# Designing a minibinder against the copper chaperone PCu(A)C

The binder covered a patch of strands and loops on PCu(A)C, a copper chaperone from Spongiibacter. Exposed methionines, leucines and prolines lay there alongside an arginine, histidines and other polar side chains.

Target sequence: MTPYRPIITLIALLVTPWASALEIDGAYVRGLPPTQKNTAAFFTVINNGAAEICLRAGSSAAAERLEIHRHRHNNGMMSMQRQEELCVPPGARAEFAPGGTHLMLLNLHRPLRHGDKVELSLDVVGMGEQTFTAPVISVLKQADAPKTQSHHGHHGHGGDK

The starting design was a helical minibinder of 93 residues: DREVEAILARLLAALKAGKTELSKQLVSRLARFFRQNPSPAMRAVRRKFAEIKSDGAKVLFIEALSEYADSSDFFLILSPIDEYLFGKELREQ

Folding the sequences together gives this model.
Amino acid sequence: MTPYRPIITLIALLVTPWASALEIDGAYVRGLPPTQKNTAAFFTVINNGAAEICLRAGSSAAAERLEIHRHRHNNGMMSMQRQEELCVPPGARAEFAPGGTHLMLLNLHRPLRHGDKVELSLDVVGMGEQTFTAPVISVLKQADAPKTQSHHGHHGHGGDK
Amino acid sequence: DREVEAILARLLAALKAGKTELSKQLVSRLARFFRQNPSPAMRAVRRKFAEIKSDGAKVLFIEALSEYADSSDFFLILSPIDEYLFGKELREQ
Repeated sequence: MTPYRPIITLIALLVTPWASALEIDGAYVRGLPPTQKNTAAFFTVINNGAAEICLRAGSSAAAERLEIHRHRHNNGMMSMQRQEELCVPPGARAEFAPGGTHLMLLNLHRPLRHGDKVELSLDVVGMGEQTFTAPVISVLKQADAPKTQSHHGHHGHGGDK
Repeated sequence: DREVEAILARLLAALKAGKTELSKQLVSRLARFFRQNPSPAMRAVRRKFAEIKSDGAKVLFIEALSEYADSSDFFLILSPIDEYLFGKELREQ
């Protein structure tokens, strides 16, 4: 016995990476000037599953609240409108992109700087909270940003910015 | 649109010169144009920013918008130039 041991080899050749039903791709958060209390995250949601998935904003430790917003054009007027839920058909993608749908971070607890990592979540109906990490991206580099983001009123260093 | 491009050029010059009141007025004019003529304004802003090579000039512009525009106008003007401020090149470094 056993010319059928090649079955184990064939099974090993058929081992594929486990793909999740939901993927988040290309995520980033805008690094804005510290005077901005709100910012946005952008990413692609990919539904690899066989059923529709519906998304709601989750949470982040970086901000008081997350909301899904979209740009809306009514009668020549542009506005941002909160969107409670966004659904992605099976095998489809949803783009959270500038000038379209985006995940707002409202009332940041502190400024976000280029290179920071932010943990975000979406609340997926019937699947629960799905977390992902997004880098903060900005043309505002450390040399161009205020050095004293958390001012403690302590000034032993007169030349320090 | 040539009017938007002229406003942008004057704004960048005023920012470099530290002319605060002129900069505020120019941001206000830019925001008003965006609300009234969004498609031409978006094209003009995108075209102008494609020409800007200085990160310092980009920083001055985003800081002026942040300080002088209200939140709605800020995000409206920011959307067509996102790739020049937060683009793939910065994300891949």

All structures and outcomes here are model predictions, untested by experiment. Every mutation was made in the binder, and each variant was compared with its parent, the best design up to that point.

1. Proline 38 to serine, glutamate 51 to glutamine and serine 79 to aspartate together gave a large predicted gain in affinity. Ser79 had only grazed the target, whereas Asp79 formed a salt bridge with target Arg30, hydrogen-bonded to His71, His102 and the Gly99 backbone, and rested against Pro98. A carboxylate suits such a cluster of positive charge and donors. Binder Ser38 kept the proline's contact with target Met78 and added hydrogen bonds to the Gly76 and Met78 backbone. Position 51 made no lasting contact either way. No mutation was isolated, so the credit was shared, and this variant became the parent.

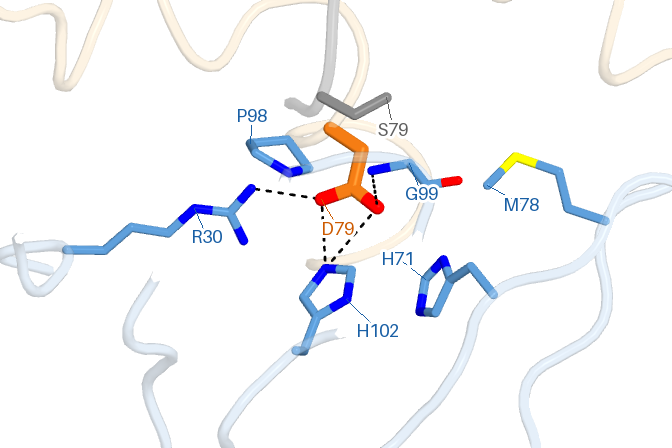
Serine 79 to aspartate, with the old side chain gray, the new one orange, and target residues including Arg30, His71 and His102 blue. In every panel, a dashed line is a polar contact in that particular model; the description keeps to bonds found in a majority of the models.

2. After valine 59 to alanine, the binder was predicted to bind more loosely. The valine in helix 4 had lain against target Val139 and Leu140, but alanine only brushed Leu140. Binder Lys58 also lost its contact with Val139. A lone methyl group was probably too small to cover this hydrophobic patch, and the parent was kept.

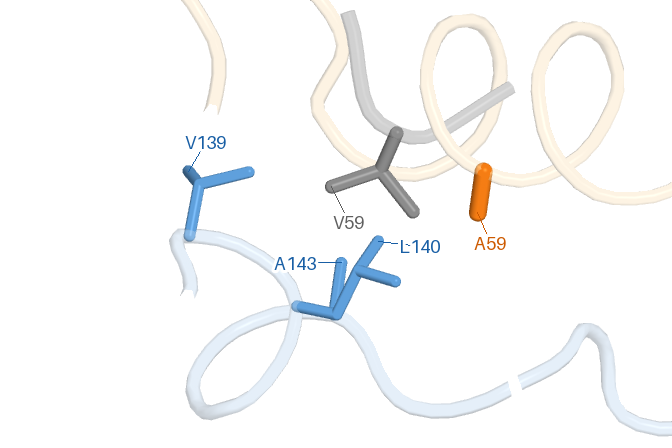
Valine 59 to alanine beside target Val139 and Leu140.

3. Serine 38 to aspartate, isoleucine 62 to serine and leucine 76 to methionine looked like a major downgrade in silico. No reliable placement on the target emerged. In the parent, Ser38 had bonded to the backbone around target Gly76, Ile62 had covered Pro33 and Leu140, and Leu76 had touched Met78. Charge near backbone carbonyls or the loss of hydrophobic bulk could each have hurt, but the causes could not be separated.

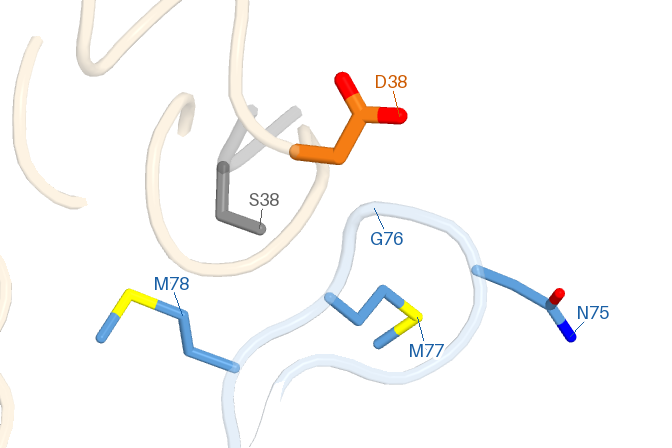
Serine 38 to aspartate, laid onto the parent's pose, near target Gly76, Met77 and Met78.

4. Arginine 35 to isoleucine, tyrosine 68 to phenylalanine and phenylalanine 86 to tryptophan made a combination predicted to reduce affinity. Binder Phe86 had sat among target Arg30, Leu32, Ile137 and Ser138. In a shifted pose, tryptophan reached His114, Ser138, Leu140 and Lys141, and binder Asp82 lost its hydrogen bond to target Tyr28. Position 35 remained marginal and position 68 stayed clear of the target. The larger ring may have fitted poorly, though it was not tested alone.

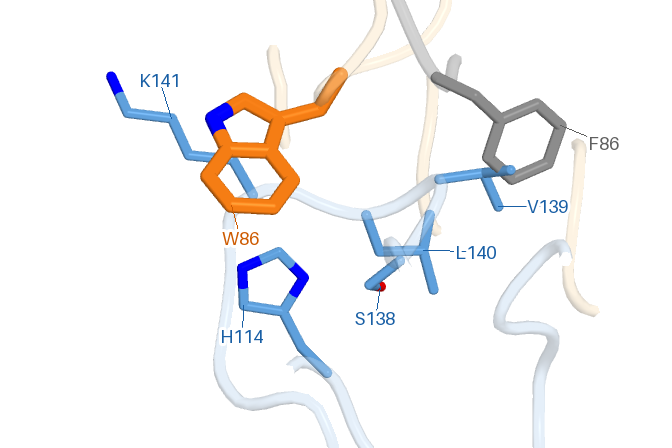
Phenylalanine 86 to tryptophan near target His114, Ser138, Leu140 and Lys141, with the parent laid onto the new pose.

5. With leucine 78 to aspartate, the binder was expected to bind far more loosely, and it could not be placed with confidence. This helix 5 leucine had only skimmed target Arg30 and Leu32, so its direct contacts hardly explained the result. Despite the nearby arginine, the site may have been too sheltered for a charge, or the leucine may have supported the binder's own fold.

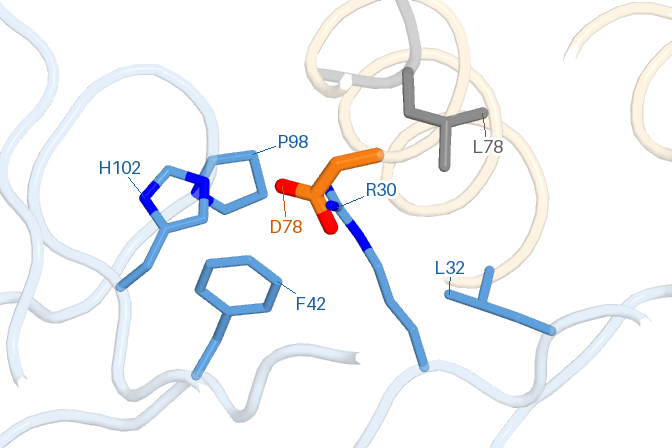
Leucine 78 to aspartate, laid onto the parent's pose, near target Arg30, Leu32 and Phe42.

6. Isoleucine 62 to alanine, leucine 78 to asparagine and glycine 87 to histidine came out as a severe computed downgrade, with no dependable binding geometry. Binder Ile62 had spanned target Pro33 and Leu140, while Gly87 had just reached Ile137. The result was consistent with positions 62 and 78 needing hydrophobic side chains, although replacing a flexible loop glycine could also have mattered.

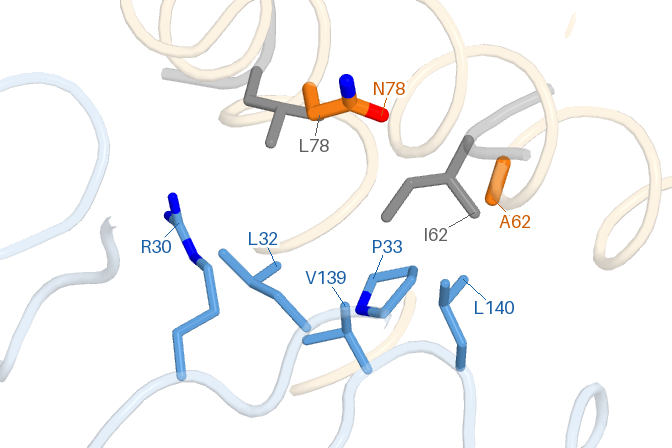
Isoleucine 62 to alanine and leucine 78 to asparagine near target Arg30, Leu32, Pro33 and Leu140.

7. Asparagine 37 to histidine was predicted to be affinity-neutral. The asparagine, in a binder loop, had made only a glancing contact with target Gly76, and histidine made none that persisted. Binder Leu90 lost touch with target Ile137 at no evident cost. Position 37 appeared peripheral, and the parent stayed.

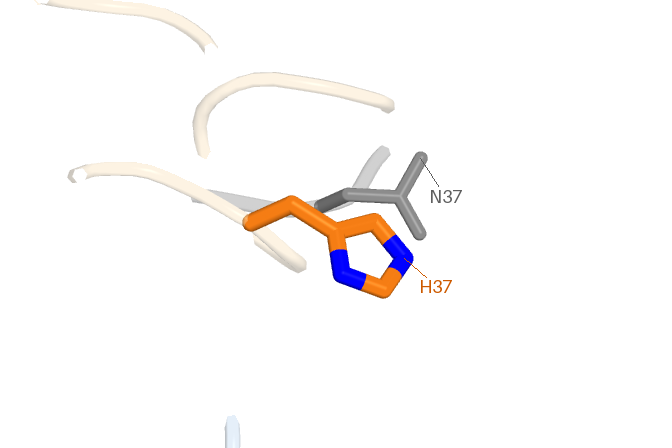
Asparagine 37 to histidine, with no target residue near enough to draw.

8. After methionine 42 to tyrosine, aspartate 55 to leucine and serine 66 to tyrosine, modelled binding was much looser. The pose shifted: binder residue 42 moved from target His73 and Met78 to Gly99, and residue 55 from Val139 to Asp144. Binder Tyr66 lay against target Leu32 and Pro33 and made a backbone hydrogen bond with Gln36, but the serine's bond to Thr35 was gone. Binder Ile62 also left target Pro33. The added bulk plausibly displaced the helices, though no single mutation could be blamed.

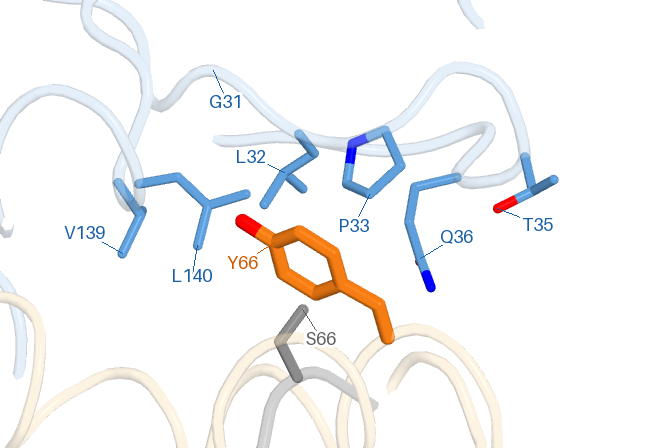
Serine 66 to tyrosine near target Leu32, Pro33, Thr35 and Gln36.

9. Threonine 20 to asparagine looked like a wash in silico. Neither side chain, in helix 2, made a sustained contact with the target, so a polar exchange there probably had little to disturb. It was not carried forward.

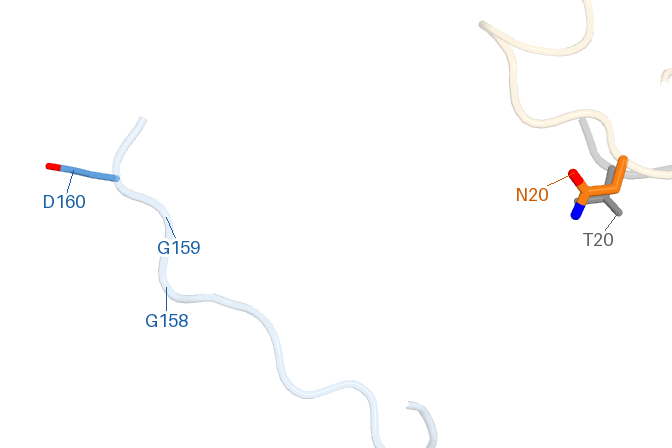
Threonine 20 to asparagine, with target Gly158, Gly159 and Asp160.

10. Leucine 85 to valine was a predicted affinity-reducing change. Both residues touched target Val139, but only leucine also made a main-chain hydrogen bond with it. Farther away, binder Met42 lost contact with target Met78. Valine branches close to the backbone and may have held this binder loop in a shape less suited to that bond.

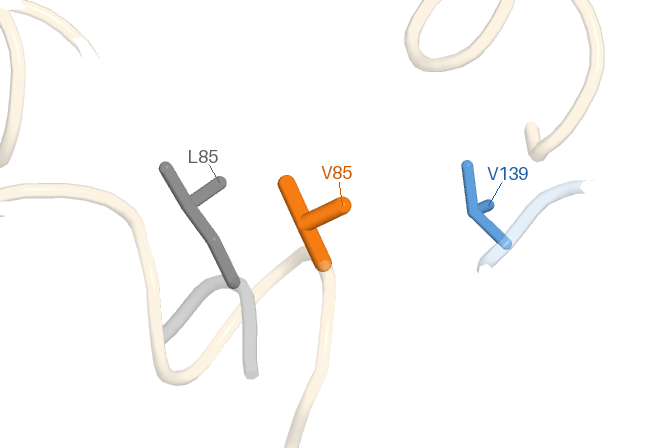
Leucine 85 to valine beside target Val139.

11. With threonine 20 to alanine, phenylalanine 74 to arginine and aspartate 79 to asparagine, the binder was predicted to bind far more weakly. No trustworthy complex was obtained. Binder Phe74 had covered target Leu32 and Gln36, a poor setting for a charge, and asparagine could not reproduce the salt bridge from Asp79 to target Arg30. Either was a likelier cause than position 20, which had already tolerated a substitution.

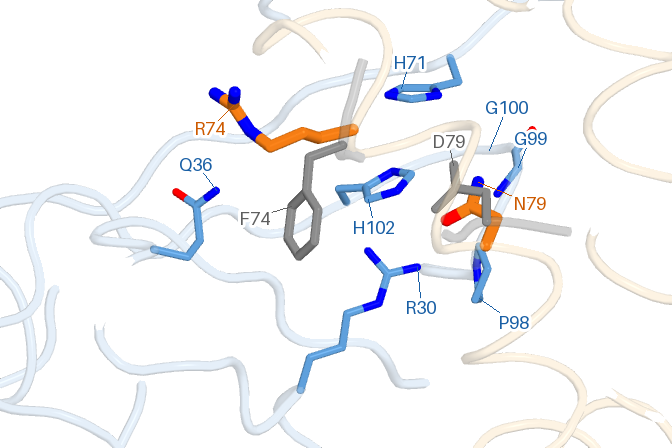
Aspartate 79 to asparagine and phenylalanine 74 to arginine, laid onto the parent's pose, near target Arg30, Gln36, His71 and His102.

12. Aspartate 82 to tryptophan, leucine 85 to methionine and glutamine 93 to asparagine looked like a downgrade in the calculations. Binder Asp82 had formed a salt bridge with target Arg30 and a hydrogen bond with Tyr28; in a shifted pose, tryptophan merely leaned on Arg30 and Val139. Binder Met85 lost the leucine's hold on target Val139, and Asn93 lost the glutamine's hydrogen bond to Lys141. Each mutation gave something up, so the cost could not be assigned.

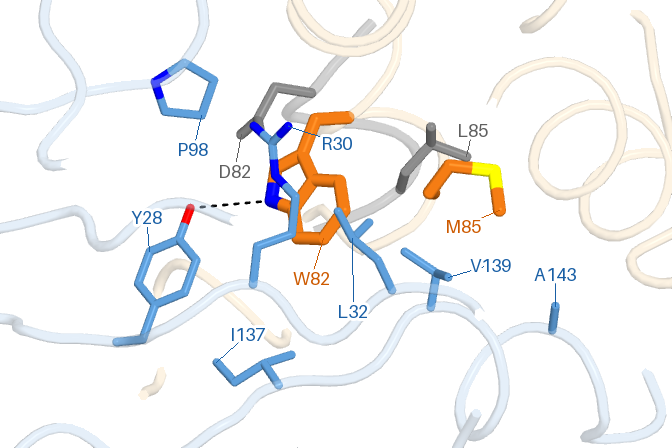
Aspartate 82 to tryptophan and leucine 85 to methionine near target Tyr28, Arg30 and Val139.

13. Methionine 42 to valine was computed to leave affinity about the same. The methionine in helix 3 had reached target His73 and Met78, while the shorter valine held neither. Meanwhile binder Arg35 met target Met77, and binder Ser71 hydrogen-bonded to target Asn38. Either the methionine contributed little or these gains offset its loss. The parent was retained.

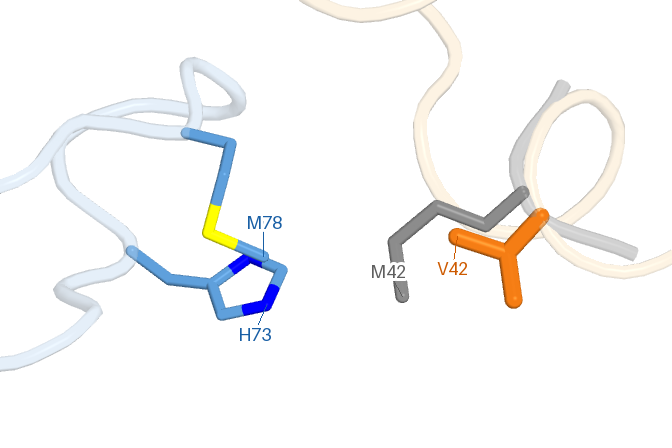
Methionine 42 to valine near target His73 and Met78.

14. After lysine 19 to leucine, serine 66 to valine and arginine 91 to lysine, predicted binding was far looser, and the binder found no convincing position. Binder Ser66 had sat against target Pro33 and bonded to Thr35, Arg91 had touched Ile137, and Lys19 had no stable contact. A branched valine might have crowded the target loop, but the other mutations left that uncertain.

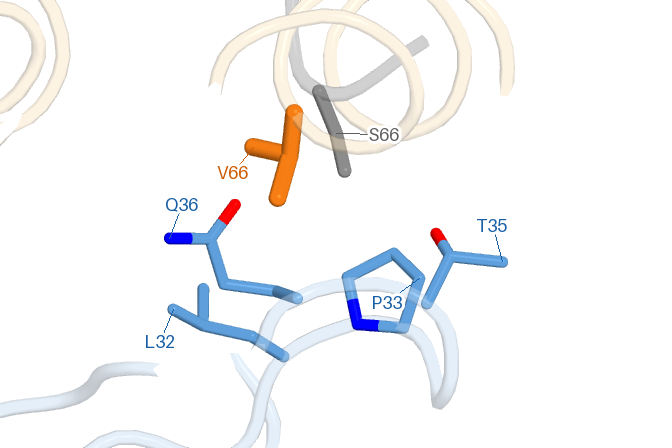
Serine 66 to valine near target Leu32, Pro33, Thr35 and Gln36.

15. Valine 59 to threonine was roughly a wash in the model. The pose shifted, and threonine touched target Pro33 instead of Val139 and Leu140, while binder Lys58 took up contact with Leu140. Since alanine had fared worse here, a valine-like size seemed to matter more than a wholly nonpolar side chain. The parent kept its valine.

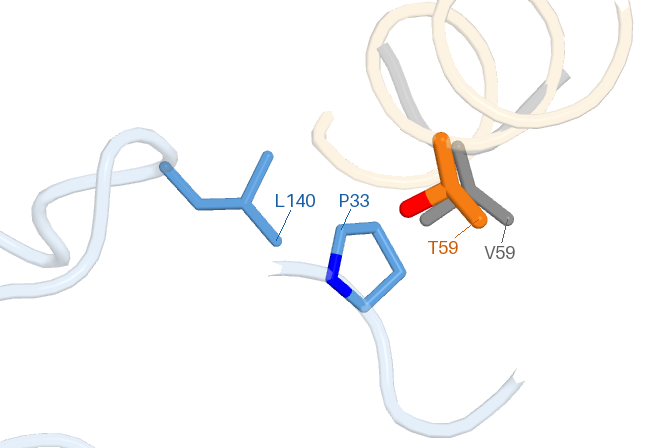
Valine 59 to threonine near target Pro33 and Leu140, with the parent laid onto the new pose.

16. Serine 66 to alanine was predicted to enhance affinity. Alanine kept the contact with target Pro33 and gave up the hydrogen bond to Thr35. Binder Ser71 gained a bond to target Asn38, although that had also appeared in variants that did not improve. A small, nonpolar, helix-favoring residue probably suited the spot against the proline ring. This mutation was carried forward.

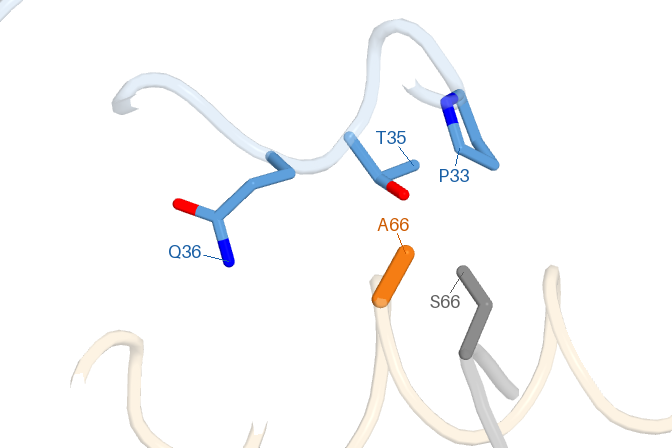
Serine 66 to alanine near target Pro33, Thr35 and Gln36.

Variant 16 was the best design overall, with a confidently modelled interface and far better predicted binding than the start. It carried proline 38 to serine, glutamate 51 to glutamine, serine 66 to alanine and serine 79 to aspartate.

Final sequence: DREVEAILARLLAALKAGKTELSKQLVSRLARFFRQNSSPAMRAVRRKFAQIKSDGAKVLFIEALAEYADSSDFFLILDPIDEYLFGKELREQ

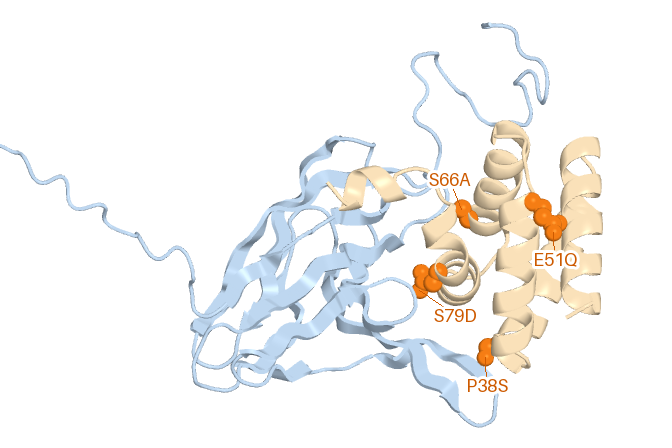
The final complex, with the target pale blue, the binder pale orange and side chains that differ from the start as orange spheres.

The predictions favored a charged center surrounded by fitted hydrophobic contacts. Binder Asp79 and Asp82 supplied carboxylates to target Arg30, with Asp79 also engaging His71 and His102. Binder Phe74 and Phe75 covered target Leu32, and Leu76 and the small, polar Ser38 met target Met78. Along the target's Pro33, Val139 and Leu140, the preferred binder residues were a valine-sized side chain at 59, isoleucine at 62, alanine at 66, leucine at 85 and phenylalanine at 86. Positions 20, 37 and 42 each tolerated a substitution.

Single mutations argued against aspartate at binder position 78, alanine at 59 and valine at 85. Combined mutations suggested, less firmly, avoiding the loss of either carboxylate, a small residue at 62, a charge at 38 or 74, and extra bulk at 66 or 86.